User: A tyrosine on a helix of the target, the protein component of ribonuclease P from Erysipelothrix sp., sits against several side chains of this nanobody. How do edits to the nanobody affect the interface?

Target: MKKERRIKRADEFQGIIKKRNSELNSKFVIYHVPKQESYARVGVSVGKKLGNAVLRNKVKRQLRMMIQDIYQKSYSFDSVVIVRSKYFKSDYASNKQELNELFDYIEQRRYANAKIK

Starting nanobody: EVQLVESGGGLVQPGGSLRLSCTASGMISDFFLMGWYRQAPGNQRELAATIFRSGGTIYADSVKGRFTISRDKNTVYLQMNSLKPEDTAVYYCHLVEFLGGGKFREYWGQGTQVTVSS

In silico complex, binder last:
């Protein structure tokens, strides 16, 4: 995933979360806002209570790999992806599928809301 | 062409239960979600529950703990327990087929009436 498409700064993370626009499943919470650039940006978060620094960095690398494949769809929103504890009970492929499903769901819901009649 | 066949509506007293079902056919993609929307008279159609191919679920706050969505292959079920008069609505089966590249198509059932009244 290109570095310019990553959200890393704590103030940007909190700015997106503060808007309280989120979707969740058992493994992820995704906060989202309309993108500010011509390309969507994504940040990842793994809470300290979920594991030590080695584990958290491994999970962040896995998420960035998943997002690199999924992000090719040019979503209309910036997001922060927060990992939940059930992530660790599933393999990489299952977690990637559920992440993709949430991203696609958010895009579909944003389109539907824009077409409110 | 995707086709949705739904059933299970009816009249029930408050506190009662109903089970809706909907069978989908004709999908081009393996990437889809199914669910139920509802529309009470004079209101906009709103989400009740969604289930993803993976089995992940999303519920409206108004039905959490009372409604359970499940799926067996291409058939989706909505178990509605502890029904209230405000659950009275036409319930529509909903399918979203994800085609890649941010593209999707939506399909709607014909609707089935659920009436909760004493």
């Amino acid at each position: 995933m290109k570095k310019e498409r990553r959200i890393k700064r704590a103030d940007e993370f909190q700015g997106i979360i503060k808007k309280r626009n989120s979707e969740l499943n058992s493994k992820f919470v995704i906060y989202h806002v309309p993108k500010q650039e011509s390309y969507a940006r994504v940040g990842v978060s793994v809470g300290k209570k979920l594991g030590n620094a080695v584990l958290r960095n491994k999970v962040k690398r896995q998420l960035r790999m998943m997002i690199q494949d999924i992000y090719q769809k040019s979503y209309s929103f910036d997001s922060v992806v927060i990992v939940r504890s059930k992530y660790f009970k599933s393999d990489y492929a299952s977690n990637k599928q559920e992440l993709n499903e949430l991203f696609d769901y958010i895009e579909q819901r944003r389109y539907a809301n824009a077409k409110i009649k | 062409e995707v086709q949705l066949v739904e059933s299970g509506g009816g009249l029930v007293q408050p506190g009662g239960s109903l089970r809706l079902s909907c069978t989908a056919s004709g999908m081009i993609s393996d990437f889809f979600l199914m669910g139920w929307y509802r529309q009470a008279p004079g209101n906009q159609r709103e989400l009740a529950a969604t289930i993803f191919r993976s089995g992940g679920t999303i519920y409206a706050d108004s039905v959490k703990g009372r409604f359970t969505i499940s799926r067996d292959k291409n058939t989706v079920y909505l178990q509605m327990n502890s029904l209230k008069p405000e659950d009275t609505a036409v319930y529509y089966c909903h399918l979203v087929e994800f085609l890649g590249g941010g593209k999707f198509r939506e399909y709607w059932g014909q609707g089935t009436q659920v009436t909760v009244s004493s």

Reply: That tyrosine is Y105, on the helix that also carries Q97, E101, D104, Q108 and R109. Numbering runs sequentially along each chain, not by an antibody scheme. All structures and outcomes here are computed by structure prediction, with nothing measured in a lab. Each design is compared with the reference, the best one so far.

User: The binder's L33, in CDR1, rests on target Y105. Does L33I gain or lose affinity?

Reply: It loses predicted affinity. I33 still meets Y105, so the contacts don't explain the loss; branching nearer the backbone may fit the ring less comfortably.

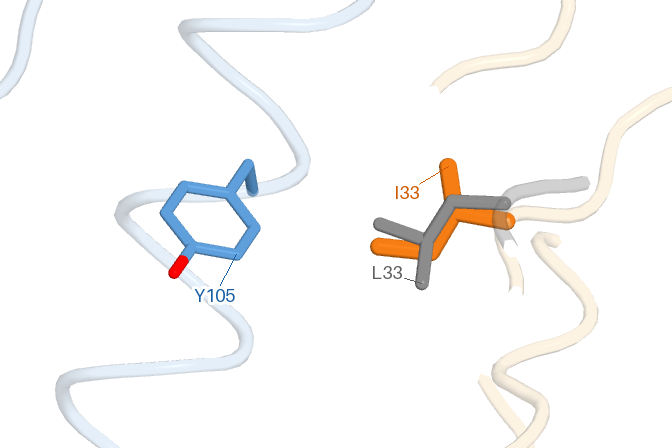
L33I beside target Y105, with the old side chain gray, the new one orange and the target blue. Throughout, dashed lines are the polar contacts of just the one model drawn; the discussion ignores those that don't recur across predictions.

User: In CDR3, E106 hydrogen-bonds to target Q108. Where does E106Y land relative to the reference?

Reply: Far below it in the prediction, with no reliable placement of the binder. A bulky, neutral ring probably cannot stand in for the carboxylate beside Q108.

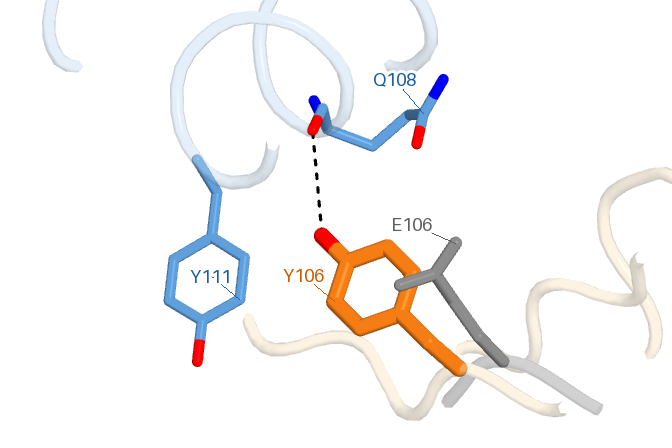
E106Y with target Q108 and Y111.

User: F52, in CDR2, lies against target E101 and Y105. What happens to binding with F52H?

Reply: Predicted binding gets much weaker, and the docking becomes uncertain. Histidine is smaller and more polar, so it likely covers this stretch of helix poorly.

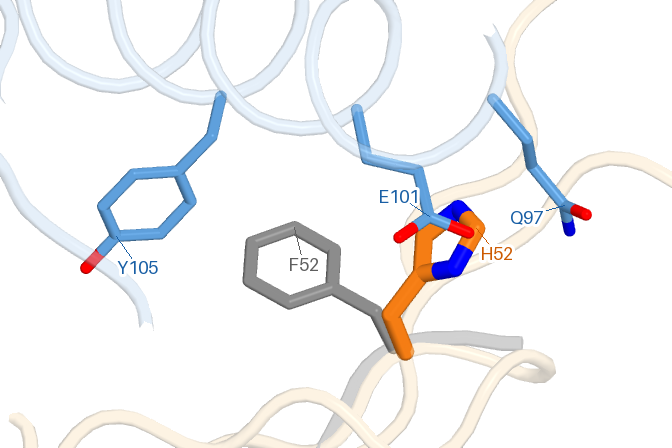
F52H laid onto the earlier design's pose, with target Q97, E101 and Y105.

User: F31, in CDR1, has no consistent contact with the target. Does F31N damage binding?

Reply: It doesn't; predicted binding improves, and this design becomes the reference. N31 has no lasting contact either, so any benefit seems indirect, perhaps through the loop's shape.

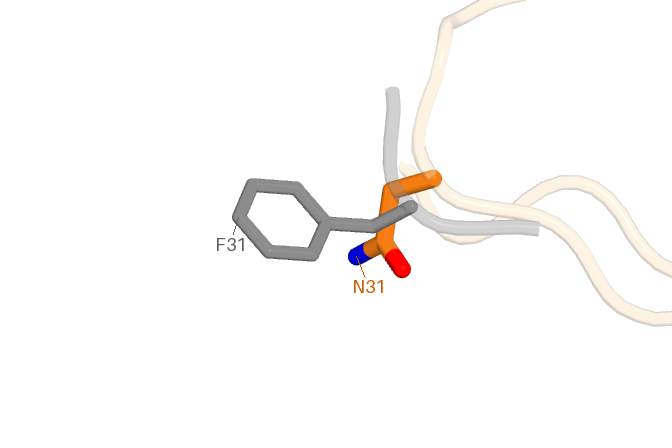
F31N, with no target residue close enough to draw.

User: Does F52N, replacing the ring against target E101 and Y105, gain or lose affinity?

Reply: It loses a great deal of predicted affinity. N52 only grazes Y105 and the binder shifts. Its I58 reaches target R109, but the hydrogen bonds from S54 to target E101 and from E106 to target Q108 disappear. The ring apparently holds its neighbours in register.

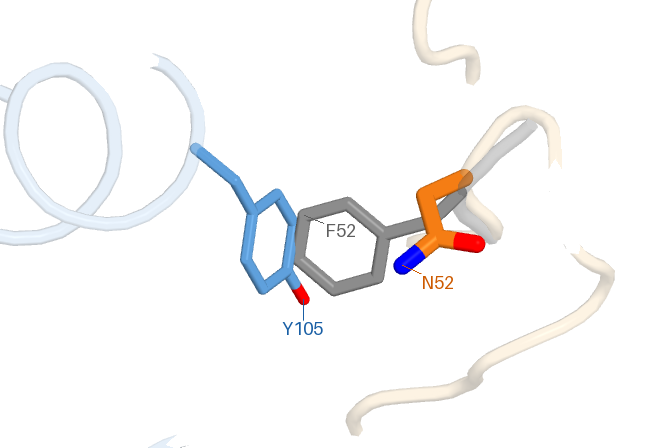
F52N near target Y105, with the old binder laid onto the new pose.

User: F52Y adds a hydroxyl to that same ring. Where does it land?

Reply: Far below the reference, with no dependable pose predicted. The site may have neither room nor a partner for a hydroxyl at the ring's tip.

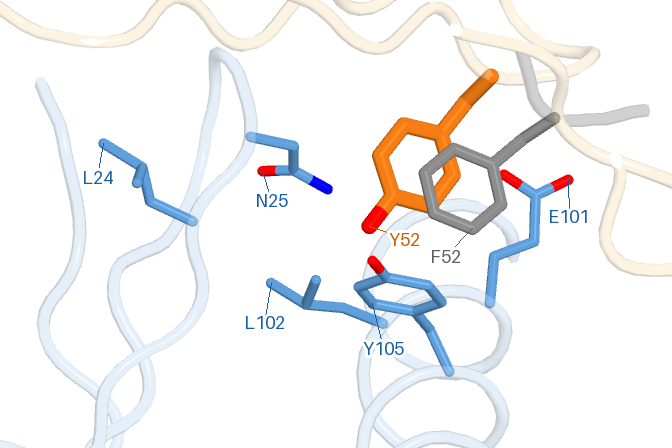
F52Y with target L24, N25, E101, L102 and Y105.

User: G102, in CDR3, brushes target Q72, S74, Y75 and E107. What happens with G102R?

Reply: Predicted binding improves, making this the reference. R102 lies along target Q72 and Y75, hydrogen-bonds to both and forms a salt bridge with target D104. Elsewhere, binder I58 meets target L102, and binder E106 pairs with target R109. A long, positive side chain plausibly suits this acidic neighbourhood.

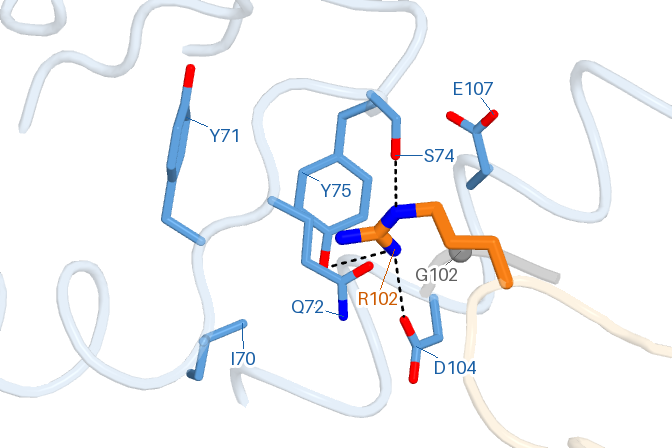
G102R with target residues including Q72, Y75, D104 and E107.

User: S54, in CDR2, touches target Q97 and hydrogen-bonds to target E101 through both backbone and side chain. Does S54K damage binding?

Reply: It does; predicted binding suffers badly, and no clear pose emerges. Despite the acids nearby, lysine is probably too long to keep serine's close hold on E101.

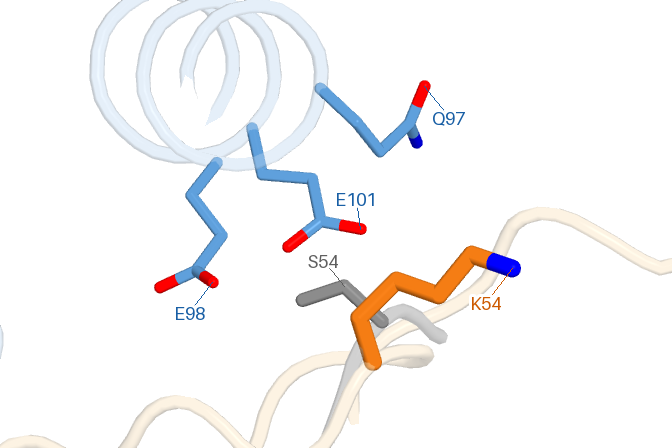
S54K with target Q97, E98 and E101.

User: Take S54T, at that same serine, with F104Y, whose CDR3 phenylalanine rests on target Q108 and Y111. Does the pair gain or lose affinity?

Reply: It loses predicted affinity. T54 keeps the bonds to target E101 and adds contact with E98, while binder Y104 keeps the old partners. Binder I58 leaves target L102. Either added group could disturb the fit, and their effects can't be separated.

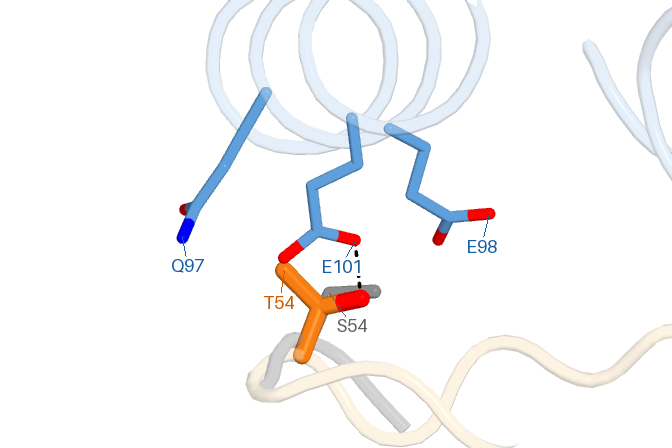
S54T with target Q97, E98 and E101.

User: The binder's R102 engages target Q72, Y75 and D104. Where does R102K land?

Reply: On par in the prediction, so arginine stays. K102 gives up those bonds and leans on target E107. Length and positive charge therefore seem to matter more than particular hydrogen bonds.

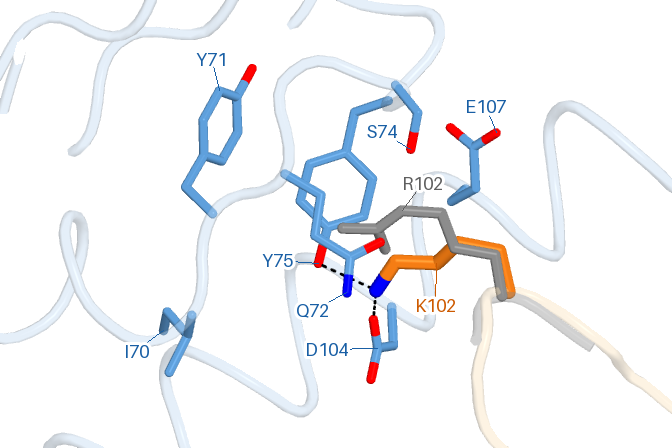
R102K with target residues including Q72, Y75, D104 and E107.

User: What happens if F52Y, facing target E101 and Y105, comes with F104S, removing the ring against target Q108 and Y111?

Reply: Predicted binding gets much weaker, without a trustworthy pose. F52Y alone did that to an earlier reference, so this says little about F104S.

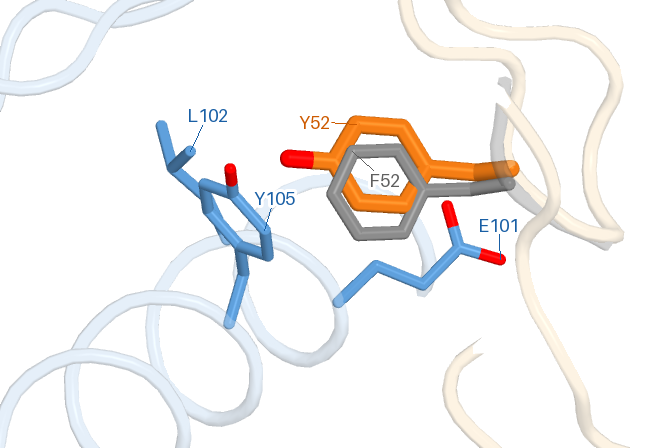
F52Y with target E101, L102 and Y105.

User: F52L puts an aliphatic side chain where the ring meets target E101 and Y105. Does it damage binding?

Reply: It does, severely, in the prediction. L52 touches target E101 and L102 but loses Y105, while binder F98 picks up target Q108. Being hydrophobic seems insufficient; with histidine, asparagine and tyrosine also faring badly, the site appears to need phenylalanine's flat, nonpolar shape.

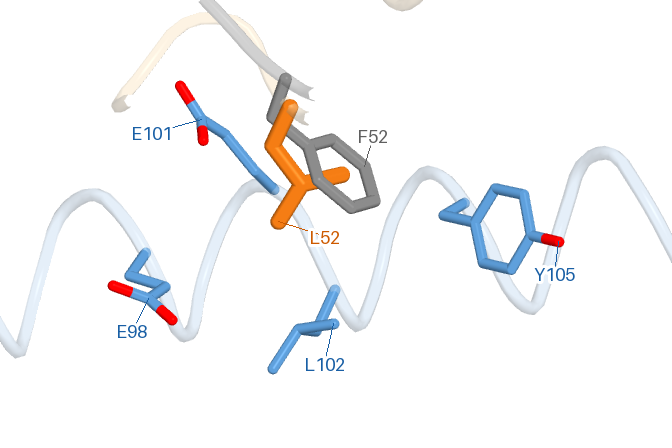
F52L with target E98, E101, L102 and Y105.

User: I58, in CDR2, nestles against target L102 and Y105. Does I58V gain or lose affinity?

Reply: It loses heavily in predicted affinity. V58 merely skims target E23, L24 and Y105, and binder E106 loses its salt bridge to target R109. One carbon shorter, valine probably leaves a gap in this hydrophobic patch.

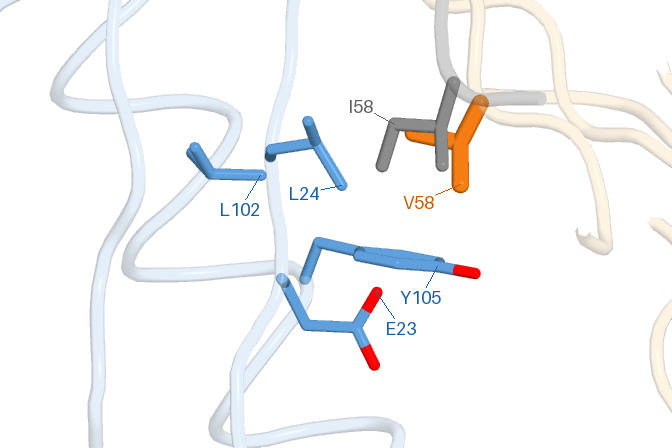
I58V with target E23, L24, L102 and Y105.

User: V96, in CDR3, sits against target Q108. Where does V96T land?

Reply: Below the reference, as modelled. T96 hardly reaches Q108. Binder N31, F98 and R102 gain contacts with target D104, Q108 and E107 respectively, but I58 loses target L102 and E106 its salt bridge. The shapes are similar, so polarity is the likely problem.

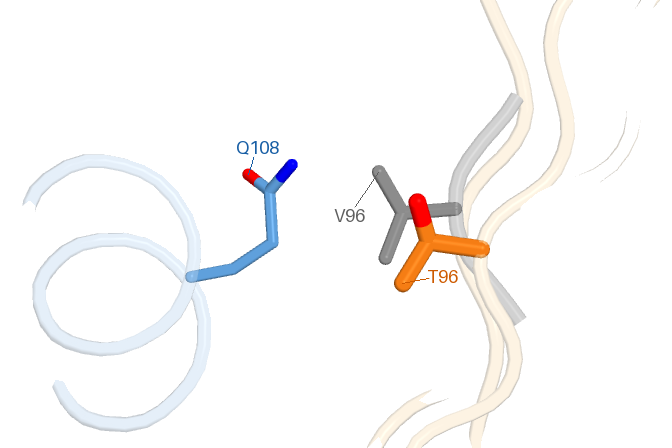
V96T beside target Q108.

User: In CDR2, T50 grazes target Y105, and R53 grazes target Q97 and E101. What happens with T50S plus R53K?

Reply: Predicted binding gets weaker. S50 loses touch with the target and K53 only brushes E101. Binder F98 gains target Q108, while I58 loses target L102. Packing near Y105 may loosen, but neither edit can be singled out.

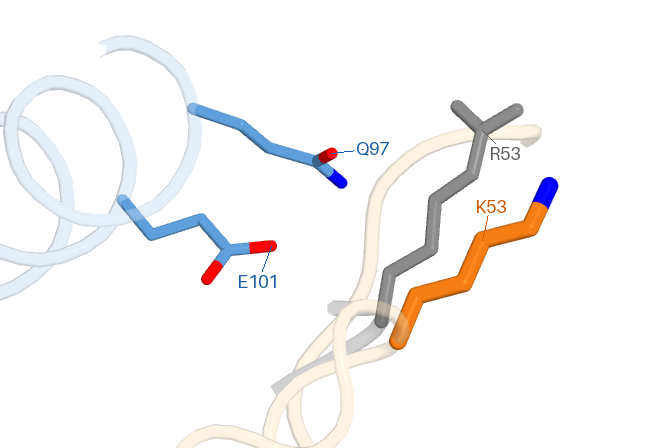
R53K with target Q97 and E101.

User: The binder's F98, in CDR3, lies against target D104. Does F98Y damage binding?

Reply: It doesn't; predicted binding is stable, and the reference keeps F98. Y98 makes the same contact, so its hydroxyl presumably finds room without adding anything useful.

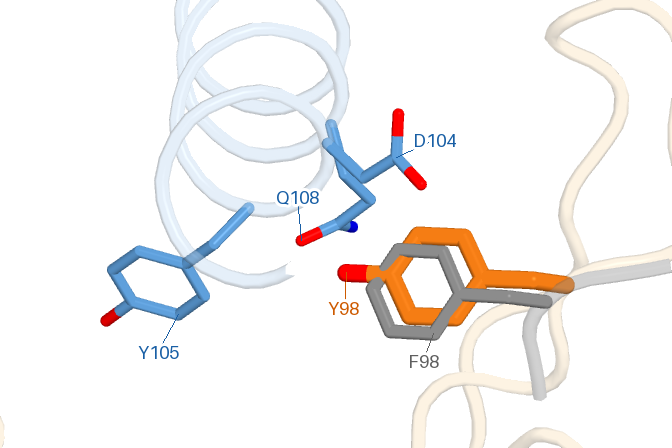
F98Y with target D104, Y105 and Q108.

User: H94, at the base of CDR3, lightly touches target R109. Does H94Y gain or lose affinity?

Reply: It loses predicted affinity. Y94 has no persistent target contact. Binder F98 and R102 gain target Q108 and E107, but I58 loses target L102 and E106 loses its bridge to R109. The larger ring may nudge the loop out of position.

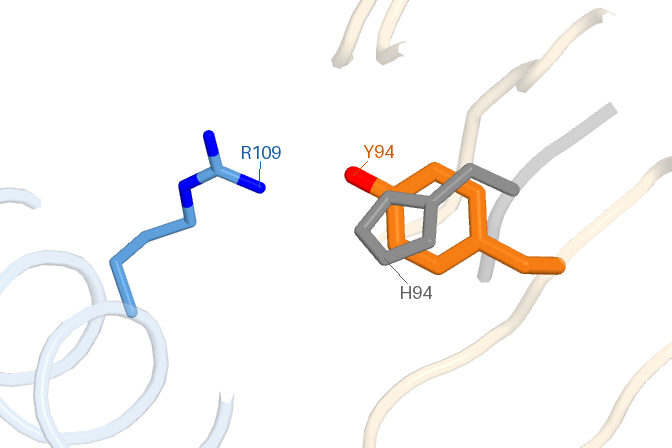
H94Y near target R109.

User: Now H94F, at that histidine near target R109, comes with T57L, whose CDR2 threonine skims target L24 and N25. Where does this design land?

Reply: Far below the reference in the prediction. L57 only grazes L24, and F94 makes no regular contact. As with H94Y, binder R102 gains target E107 while the I58 contact with target L102 and the E106 salt bridge go. That hints at a shared problem at position 94, though T57L may contribute.

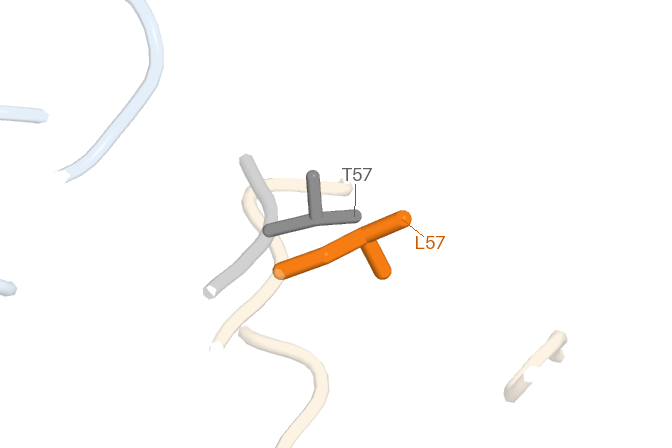
T57L, with no target residue close enough to draw.

User: R53 brushes target Q97 and E101, and the binder's G101, in CDR3, has no stable contact. What happens with R53K plus G101D?

Reply: Predicted binding improves, and both edits enter the reference. K53 keeps the same faint contacts. Binder D101 rests against target K73 and hydrogen-bonds to the backbone and side chain of target S74, while binder R102 gains target E107. An acid plausibly suits that lysine-bearing loop, but neither edit appears alone, so the gain belongs to the pair.

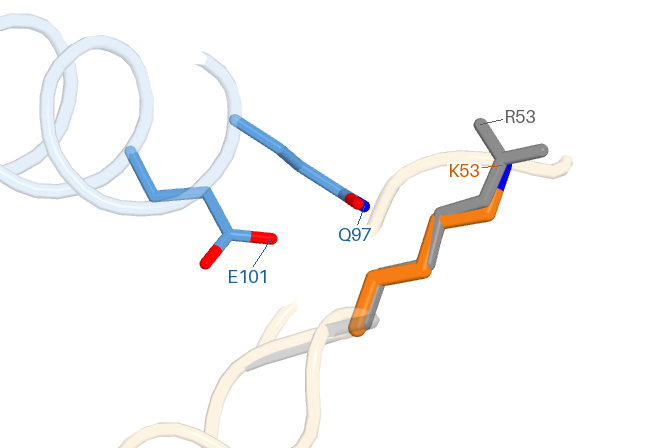
R53K near target Q97 and E101.

User: Which design is best overall?

Reply: That last one, carrying F31N, R53K, G101D and G102R. It is predicted to bind far better than the start, with a confidently modelled interface in which binder R102 now forms its salt bridge with target E107.

Final nanobody: EVQLVESGGGLVQPGGSLRLSCTASGMISDNFLMGWYRQAPGNQRELAATIFKSGGTIYADSVKGRFTISRDKNTVYLQMNSLKPEDTAVYYCHLVEFLGDRKFREYWGQGTQVTVSS

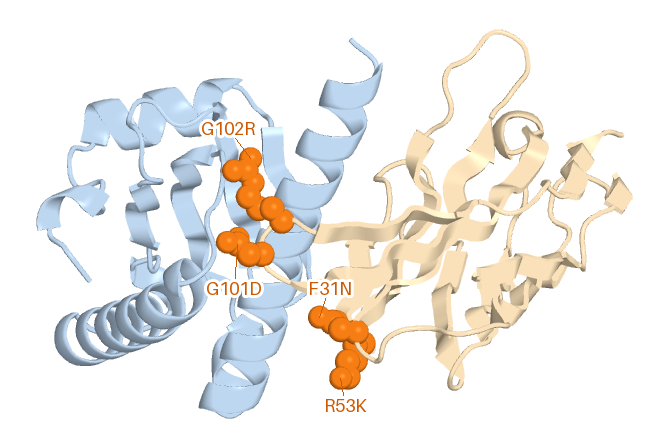
The final complex, with the target pale blue, the binder pale orange and the changed side chains as orange spheres.

User: What does this target want from a binder?

Reply: The predictions favor close-fitting nonpolar side chains around target Y105: leucine at binder position 33, phenylalanine at 52 and isoleucine at 58. They favor a small hydrogen-bonding residue at 54, facing target E101. Near target Q108 and R109, they favor valine at 96 and glutamate at 106, with binder Y37 and F104 keeping their contacts along the helix. Position 98 accepts phenylalanine or tyrosine.

At the edge, they favor a long, positive side chain at binder 102 near target D104 and E107, and possibly aspartate at 101 for the target's K73 and S74 loop. Away from the contacts, asparagine does better than phenylalanine at 31.

They disfavor every replacement tried for F52, shortening I58, adding polarity at 96, and placing larger side chains at 54, 94 or 106.